Stepwise mutation of a minibinder against a Pseudomonas PA2169 family protein

The target is a PA2169 family four-helix-bundle protein from Pseudomonas.

Target sequence: MSSETAHLNELIEITRDGEQFYRHAAHEVHEPSLRSLFGELARAKQQLVEALALATAAQDEEPARGGTLLGALQRVYVDTRARFSRNEDAIYVAQLADAEDRLLRAFAEARAEATPPLQQLLDRELPQIRACHARMQELKSSL

Starting binder: DSDDDDDEIRRALRLALKFFSDLVDIALDNASAGGDDDSRDDADALFRFFVKMVKAILDYLRRRD

Co-folded model of the target and the binder:
Amino acid sequence: MSSETAHLNELIEITRDGEQFYRHAAHEVHEPSLRSLFGELARAKQQLVEALALATAAQDEEPARGGTLLGALQRVYVDTRARFSRNEDAIYVAQLADAEDRLLRAFAEARAEATPPLQQLLDRELPQIRACHARMQELKSSL
Amino acid sequence: DSDDDDDEIRRALRLALKFFSDLVDIALDNASAGGDDDSRDDADALFRFFVKMVKAILDYLRRRD
């Protein structure tokens, strides 16, 4: 199918990874403020998935239904890695910050290669993606 | 892209090896610090991690078939 549809579905998969990771981490961390933040960011990723899925469906294609294998492995890793640390919450923050790096890079790369309709969609969504990325990088640095 | 499955599996295997190596290094450091009870808990955690990792990869392969 079109290269643009393949890019959209790749972005959907990576964004579903992020949503699932935040939702998982919200159940595992101990600090109530982190639980609240991760829930908020999971909802932000869900909204992003919905926007991308609408664009895929507008091209008569089925939106990706799940995340990636790499994301699933990262979620398995983080739980064990946190057990090996005295500050479990910091491990989840660090891994989520790394996940935000990967998501931002994927969206920026897709934007650079996109046709104008996809560029316009990504331009609408990138400010929030950059904000989530910056917020998690700052949080990681404070711990 | 037409090579996405092969690339994803290759990247996943590299990541899994990196993760396992990281956890083993931490477990060995903990053992050197003299935590015998922590060493058994760490070994159980490593085994569970390995099993979960294999399951995740196998589940992915089944979906692709």

All structures and mutational effects described here come from computational prediction, not from measurement.

1. The first step applies Glu8Met/Asp22Met/Leu46Asn to the binder. Glu8 initially hydrogen-bonds to the backbone of target Leu69, Asp22 grazes target Tyr77, and Leu46 rests against target Phe84. Together, the mutations are expected to reduce affinity sharply. The variant cannot be placed reliably on the target. Losing the hydrogen bond or putting a polar amide beside the phenyl ring may contribute, but the effects cannot be separated.

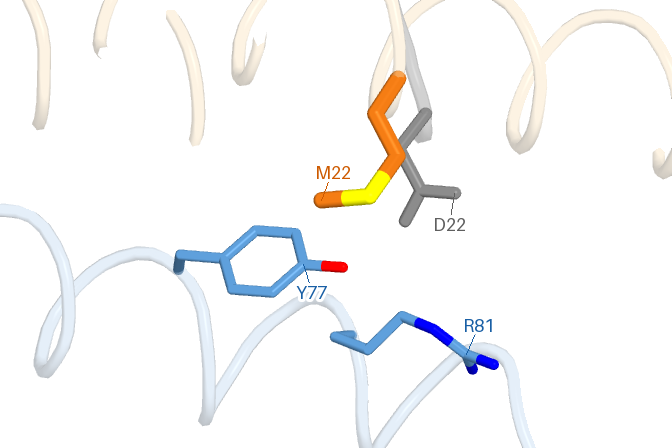
Asp22Met near target Tyr77 and Arg81, with the variant superimposed on the earlier pose (old side chain gray, new orange, target residues blue). Throughout, dashed lines are the polar contacts of just the one model drawn; the text goes by what most predictions agree on, which may be fewer bonds.

2. Ala16Leu enlarges a residue in binder helix 1 that has no stable target contact. Predicted affinity is essentially unchanged. Leucine also finds no lasting partner, so its added hydrophobic surface apparently goes unused.

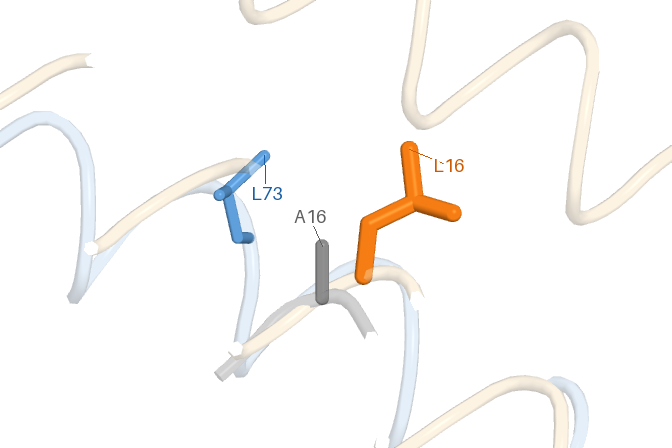
Ala16Leu, with target Leu73.

3. Leu15Met replaces a helix 1 side chain lying against target Leu70. No appreciable change in affinity is expected. Methionine keeps the contact, suggesting that either nonpolar chain can cover this leucine.

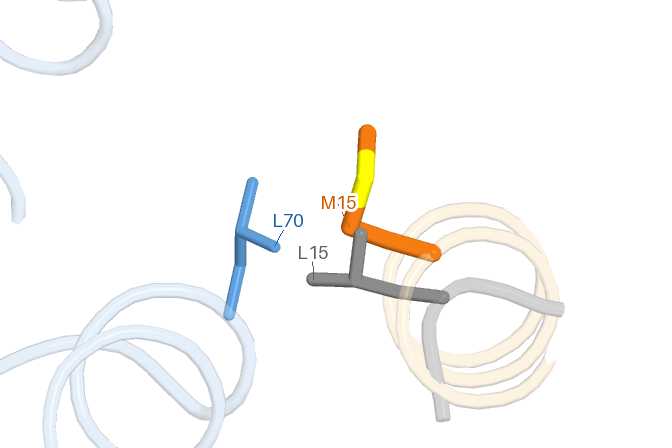
Leu15Met beside target Leu70.

4. In binder helix 2, Asp41Ser removes a carboxylate that only brushes target Arg83. Modelled affinity stays about level. Serine makes no persistent contact, and the original charge pairing is probably too marginal to matter.

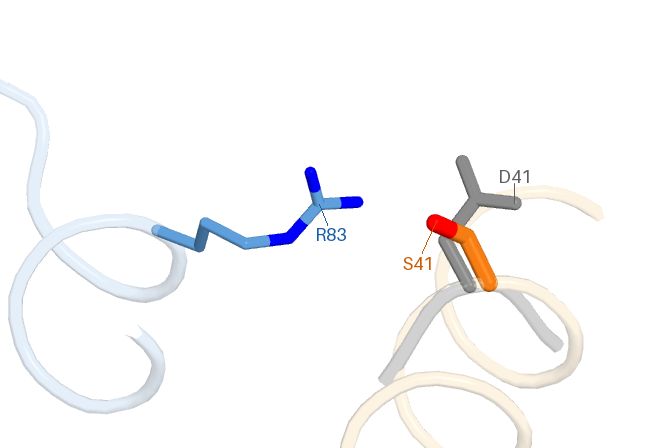
Asp41Ser, with target Arg83.

5. Ala27Pro alters a helix 1 residue in faint contact with target Phe84. A large reduction in affinity is expected. Proline has no steady contact with the target. Lacking an amide hydrogen, it probably distorts the helix near binder Leu23 and Ile26, which both engage target Arg81 and Phe84.

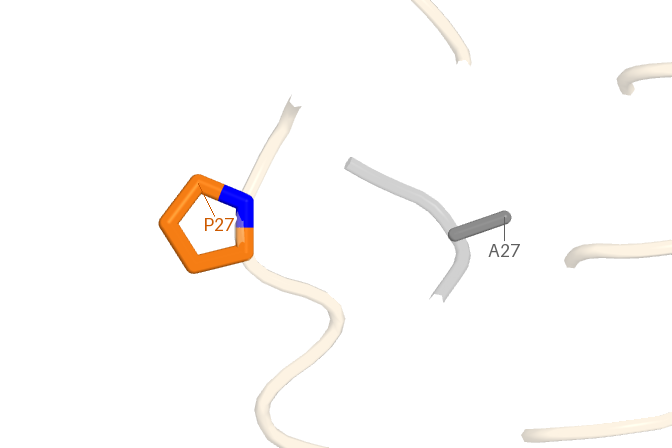
Ala27Pro, with the old binder superimposed on the new pose.

6. Ala45Thr introduces a branched, hydroxyl-bearing side chain where helix 2 meets target Phe84. The mutation is expected to leave affinity much as it is. Threonine touches the same ring and gains no further partner.

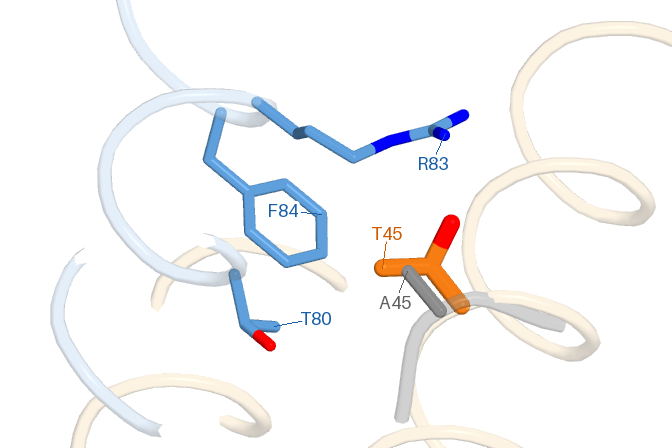
Ala45Thr, with target Thr80, Arg83 and Phe84.

7. Ala45Val places a wholly nonpolar branch at the same contact with target Phe84. Again, predicted affinity hardly moves. Valine meets the ring while binder Leu46 loses it, so one contact may simply replace another.

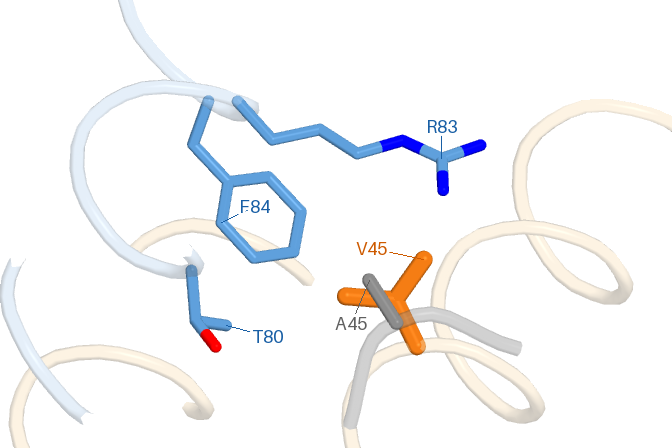
Ala45Val, with target Thr80, Arg83 and Phe84.

8. Ala45Leu substitutes a longer side chain for the alanine against target Phe84. This is expected to enhance affinity, and the variant replaces the starting design as the running best. Leucine contacts both Phe84 and Arg83 of the target. Since threonine and valine bring no gain, reach seems to matter more than hydrophobicity alone, perhaps letting leucine cover the aliphatic stem of the arginine.

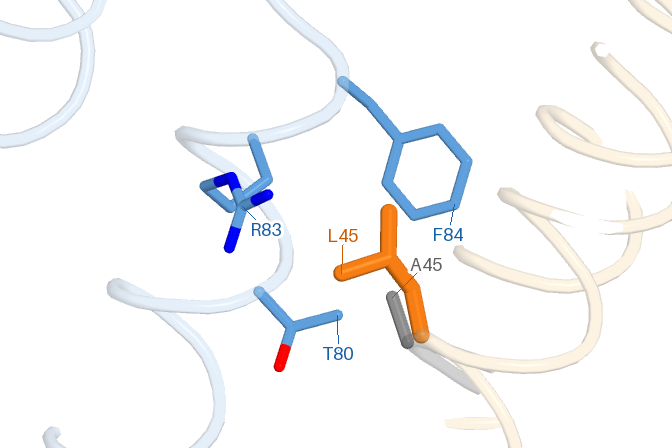
Ala45Leu, with target Thr80, Arg83 and Phe84.

9. Ala12Lys puts a long, charged side chain where helix 1 sits against target Leu69. Affinity is predicted to fall steeply. Lysine still touches that leucine, and binder Phe19 gains target Leu70. However, binder Glu8 loses its hydrogen bond and packing with target Leu69, and binder Met53 leaves target Val76. The hydrophobic patch probably accommodates the bulk or charge poorly.

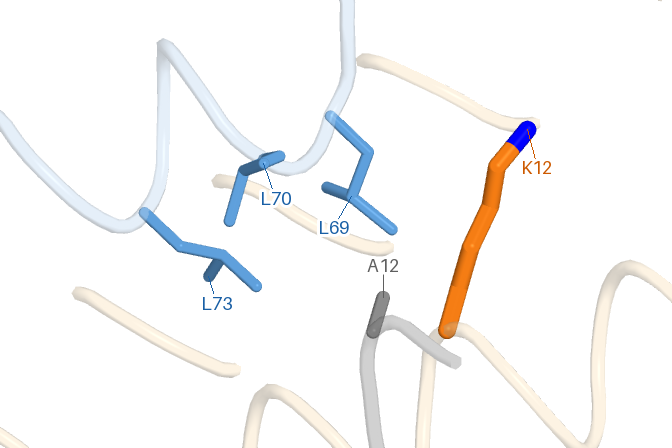
Ala12Lys among target Leu69, Leu70 and Leu73.

10. This step combines Glu8Asp/Asp42Pro/Ala56Leu. Beforehand, Glu8 touches target Leu69 and hydrogen-bonds to its backbone, Asp42 lies against target Phe84, and Ala56 skims target Leu69 and Leu73. Expected affinity is similar to that of the running best. The shorter Asp8 disengages, Pro42 retains the ring contact, and Leu56 reaches target Ala72, Leu73 and Val76. Elsewhere, binder Arg40 gains a hydrogen bond to the backbone of target Arg83 and a salt bridge with target Glu88, while binder Met53 loses target Val76. Gains and losses may cancel, and proline may be tolerated because it lies early in helix 2.

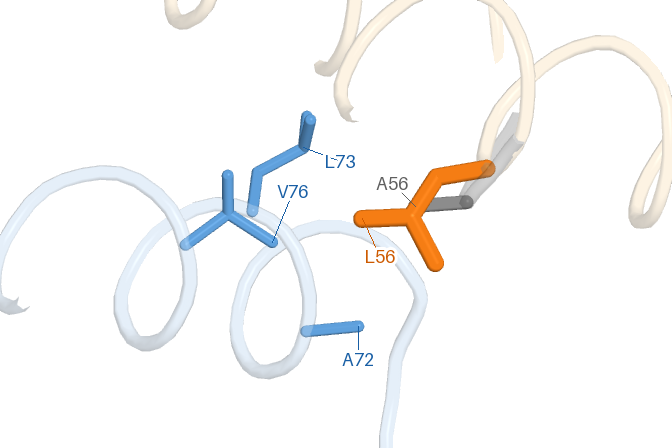
Ala56Leu, with target Ala72, Leu73 and Val76.

11. Phe19Met/Asn30His/Met53Ala involves both binder helices. Phe19 covers target Leu73, Gln74 and Tyr77, Asn30 grazes target Phe84, and Met53 contacts target Leu73 and Val76. The set is predicted to have little effect on affinity. Met19 keeps the same partners, His30 settles against the phenyl ring, and Ala53 scarcely reaches the target. The packing of Met53 thus appears either dispensable or compensated.

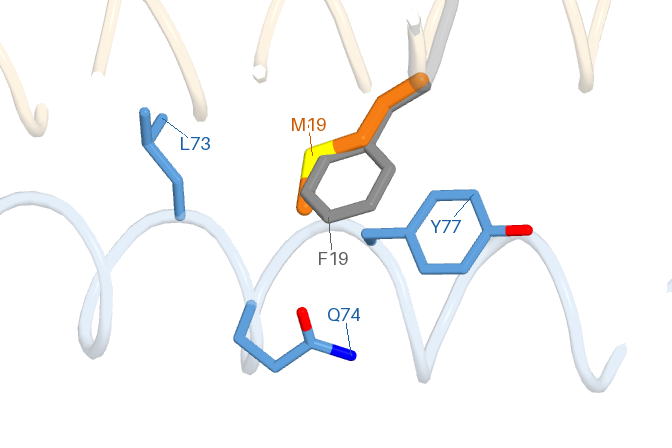
Phe19Met, with target Leu73, Gln74 and Tyr77.

12. The mutations here are Leu23Tyr/Ala56Leu/Ile57Gln. Leu23 nestles among target Tyr77, Thr80, Arg81 and Phe84, whereas Ala56 and Ile57 lightly touch target Leu69 and Leu73. The combination is expected to reduce affinity greatly, and no dependable binding geometry emerges. Because Ala56Leu is tolerated in step 10, crowding by Tyr23 or the polarity of Gln57 seems the likelier cause, though neither is isolated.

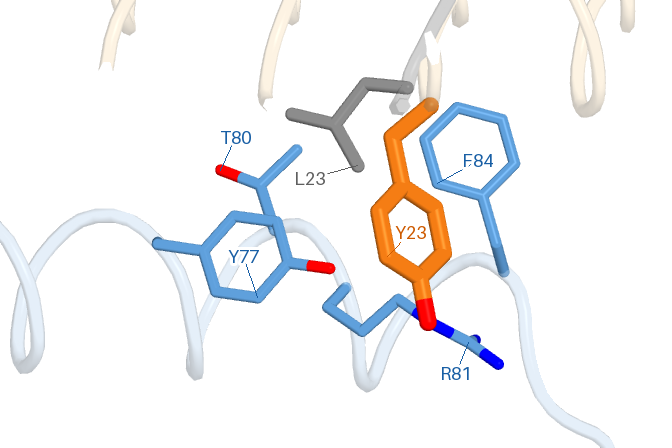
Leu23Tyr, with the variant superimposed on the earlier pose, among target Tyr77, Thr80, Arg81 and Phe84.

13. Ala12Gly/Asp41Glu/Met53Ala shortens two side chains and lengthens another. Ala12 contacts target Leu69, Asp41 has no stable partner, and Met53 contacts target Leu73 and Val76. Enhanced affinity is expected, and all three mutations join Leu45 in the running best. Gly12 and Ala53 make only glancing contacts, and Glu41 remains unengaged. Binder Glu8 loses its hold on target Leu69, but binder Arg11 now rests there, binder Phe19 adds target Leu70, and binder Asp22 hydrogen-bonds to target Tyr77. Smaller side chains may let the helices seat more favorably, although no single mutation can be credited.

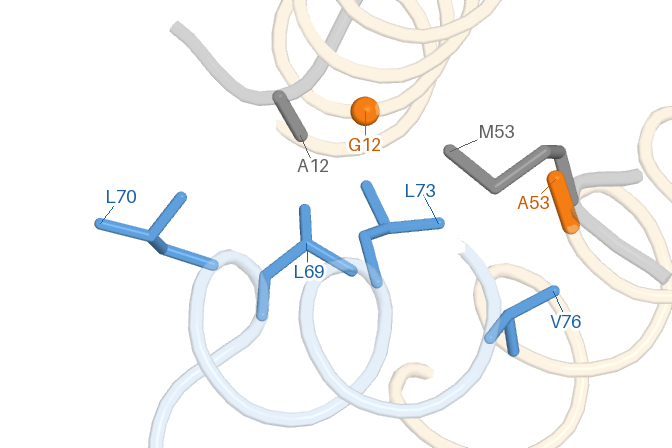
Met53Ala and Ala12Gly, with target Leu69, Leu70, Leu73 and Val76.

14. Phe19Met, now alone, replaces the ring spanning target Leu70, Leu73, Gln74 and Tyr77. Computed affinity remains comparable. Methionine keeps all these partners except Leu70, suggesting that nonpolar bulk matters more here than aromaticity.

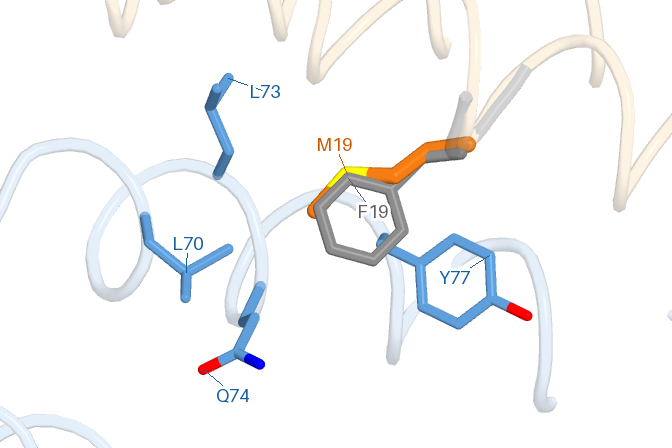
Phe19Met, with target Leu70, Leu73, Gln74 and Tyr77.

15. Asn30Arg changes a helix 1 residue that now hydrogen-bonds to the backbone of target Phe84. The expected effect on affinity is negligible. Arginine leans against that residue instead, plausibly trading the hydrogen bond for packing of similar value.

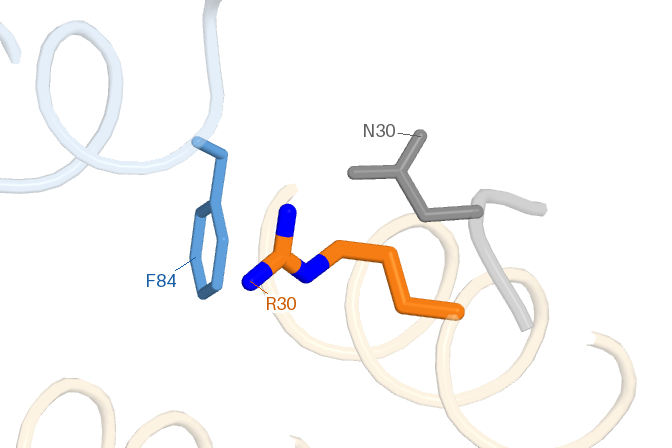
Asn30Arg beside target Phe84.

16. Ala33Arg adds a positive charge at a helix 1 position with no persistent target contact. Affinity is expected to hold steady. Arginine likewise finds no partner and probably stays in solvent.

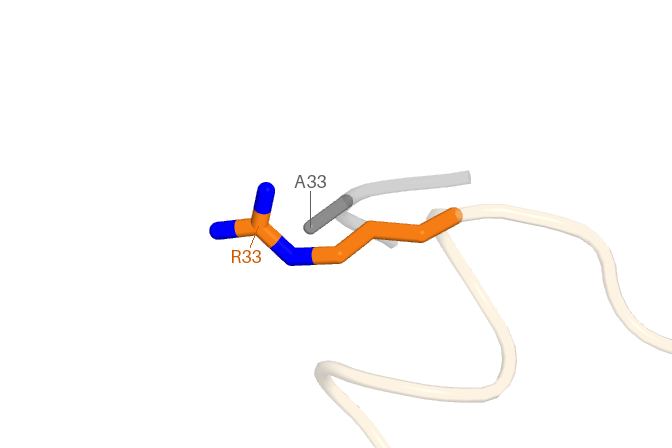
Ala33Arg on the binder.

17. Ile57Trp enlarges a helix 2 residue that now sits against target Leu69 and Leu73. The mutation is expected to reduce affinity. Tryptophan keeps only Leu69, while binder Arg11 loses that same leucine and binder Asp22 loses its hydrogen bond to target Tyr77. The bulky indole may shift the binder out of its close fit.

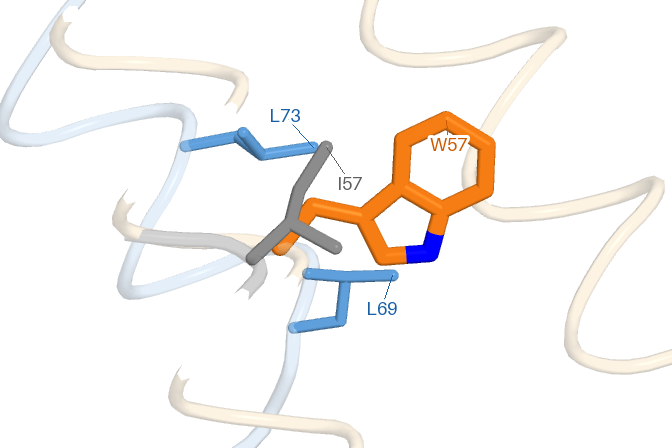
Ile57Trp, with target Leu69 and Leu73.

18. Arg11Lys/Leu23Phe/Ala56Arg alters both helices. Arg11 contacts target Leu69, Leu23 lies among target Tyr77, Thr80, Arg81 and Phe84, and Ala56 brushes target Leu73 and Val76. Lower affinity is predicted. Lys11 moves to target Leu70, Phe23 keeps the leucine's partners, and Arg56 meets target Ala72 and Val76. Binder Glu8 regains its hydrogen bond and packing with target Leu69, but binder Leu15, Phe19 and Ala27 lose target Leu73, Leu70 and Phe84, respectively. Added bulk may displace helix 1, though the individual contributions are unresolved.

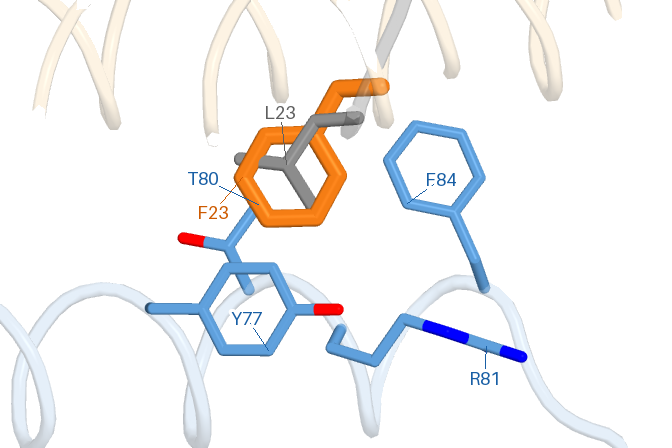
Leu23Phe among target Tyr77, Thr80, Arg81 and Phe84.

The best design overall comes from step 13 and carries Ala12Gly/Asp41Glu/Ala45Leu/Met53Ala. Its interface is modelled with confidence, and its expected affinity is far higher than that of the starting binder.

Final binder: DSDDDDDEIRRGLRLALKFFSDLVDIALDNASAGGDDDSREDADLLFRFFVKAVKAILDYLRRRD

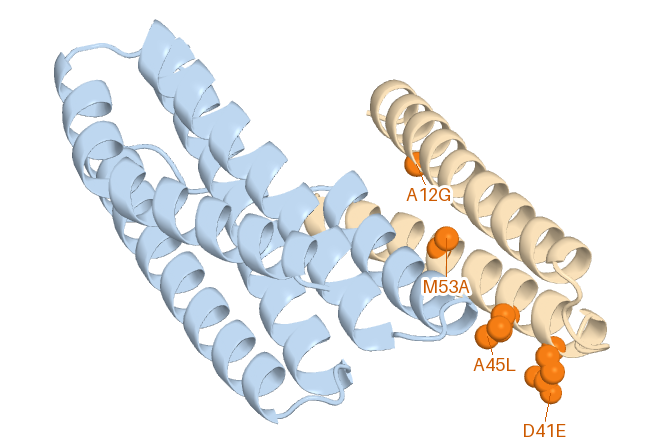
The final complex, with the target pale blue, the binder pale orange and side chains that differ from the start as orange spheres.

The predictions favor two binder helices presenting a largely nonpolar face to the target stretch from Leu69 to Phe84. Binder Arg11, Leu15, Ile57 and Tyr60 cover the patch formed by target Leu69, Leu70 and Leu73. In the middle, binder Phe49 and a sizeable hydrophobic residue at 19, phenylalanine or methionine, meet target Tyr77, to which binder Asp22 hydrogen-bonds, while binder Lys52 lies against target Val76. Binder Leu23, Ile26, Ala27, Leu45 and Leu46 surround target Phe84 with aliphatic groups, supported by binder Asn30 and Asp42.

Leucine at binder position 45 is the only predicted gain traced to a single mutation, and small residues at 12 and 53 are favored as a set with Glu41. The predictions argue against lysine at 12, proline at 27 and tryptophan at 57. Less certainly, since these occur only in combinations, they also disfavor aromatic rings at 23 and polar amides at 46 and 57.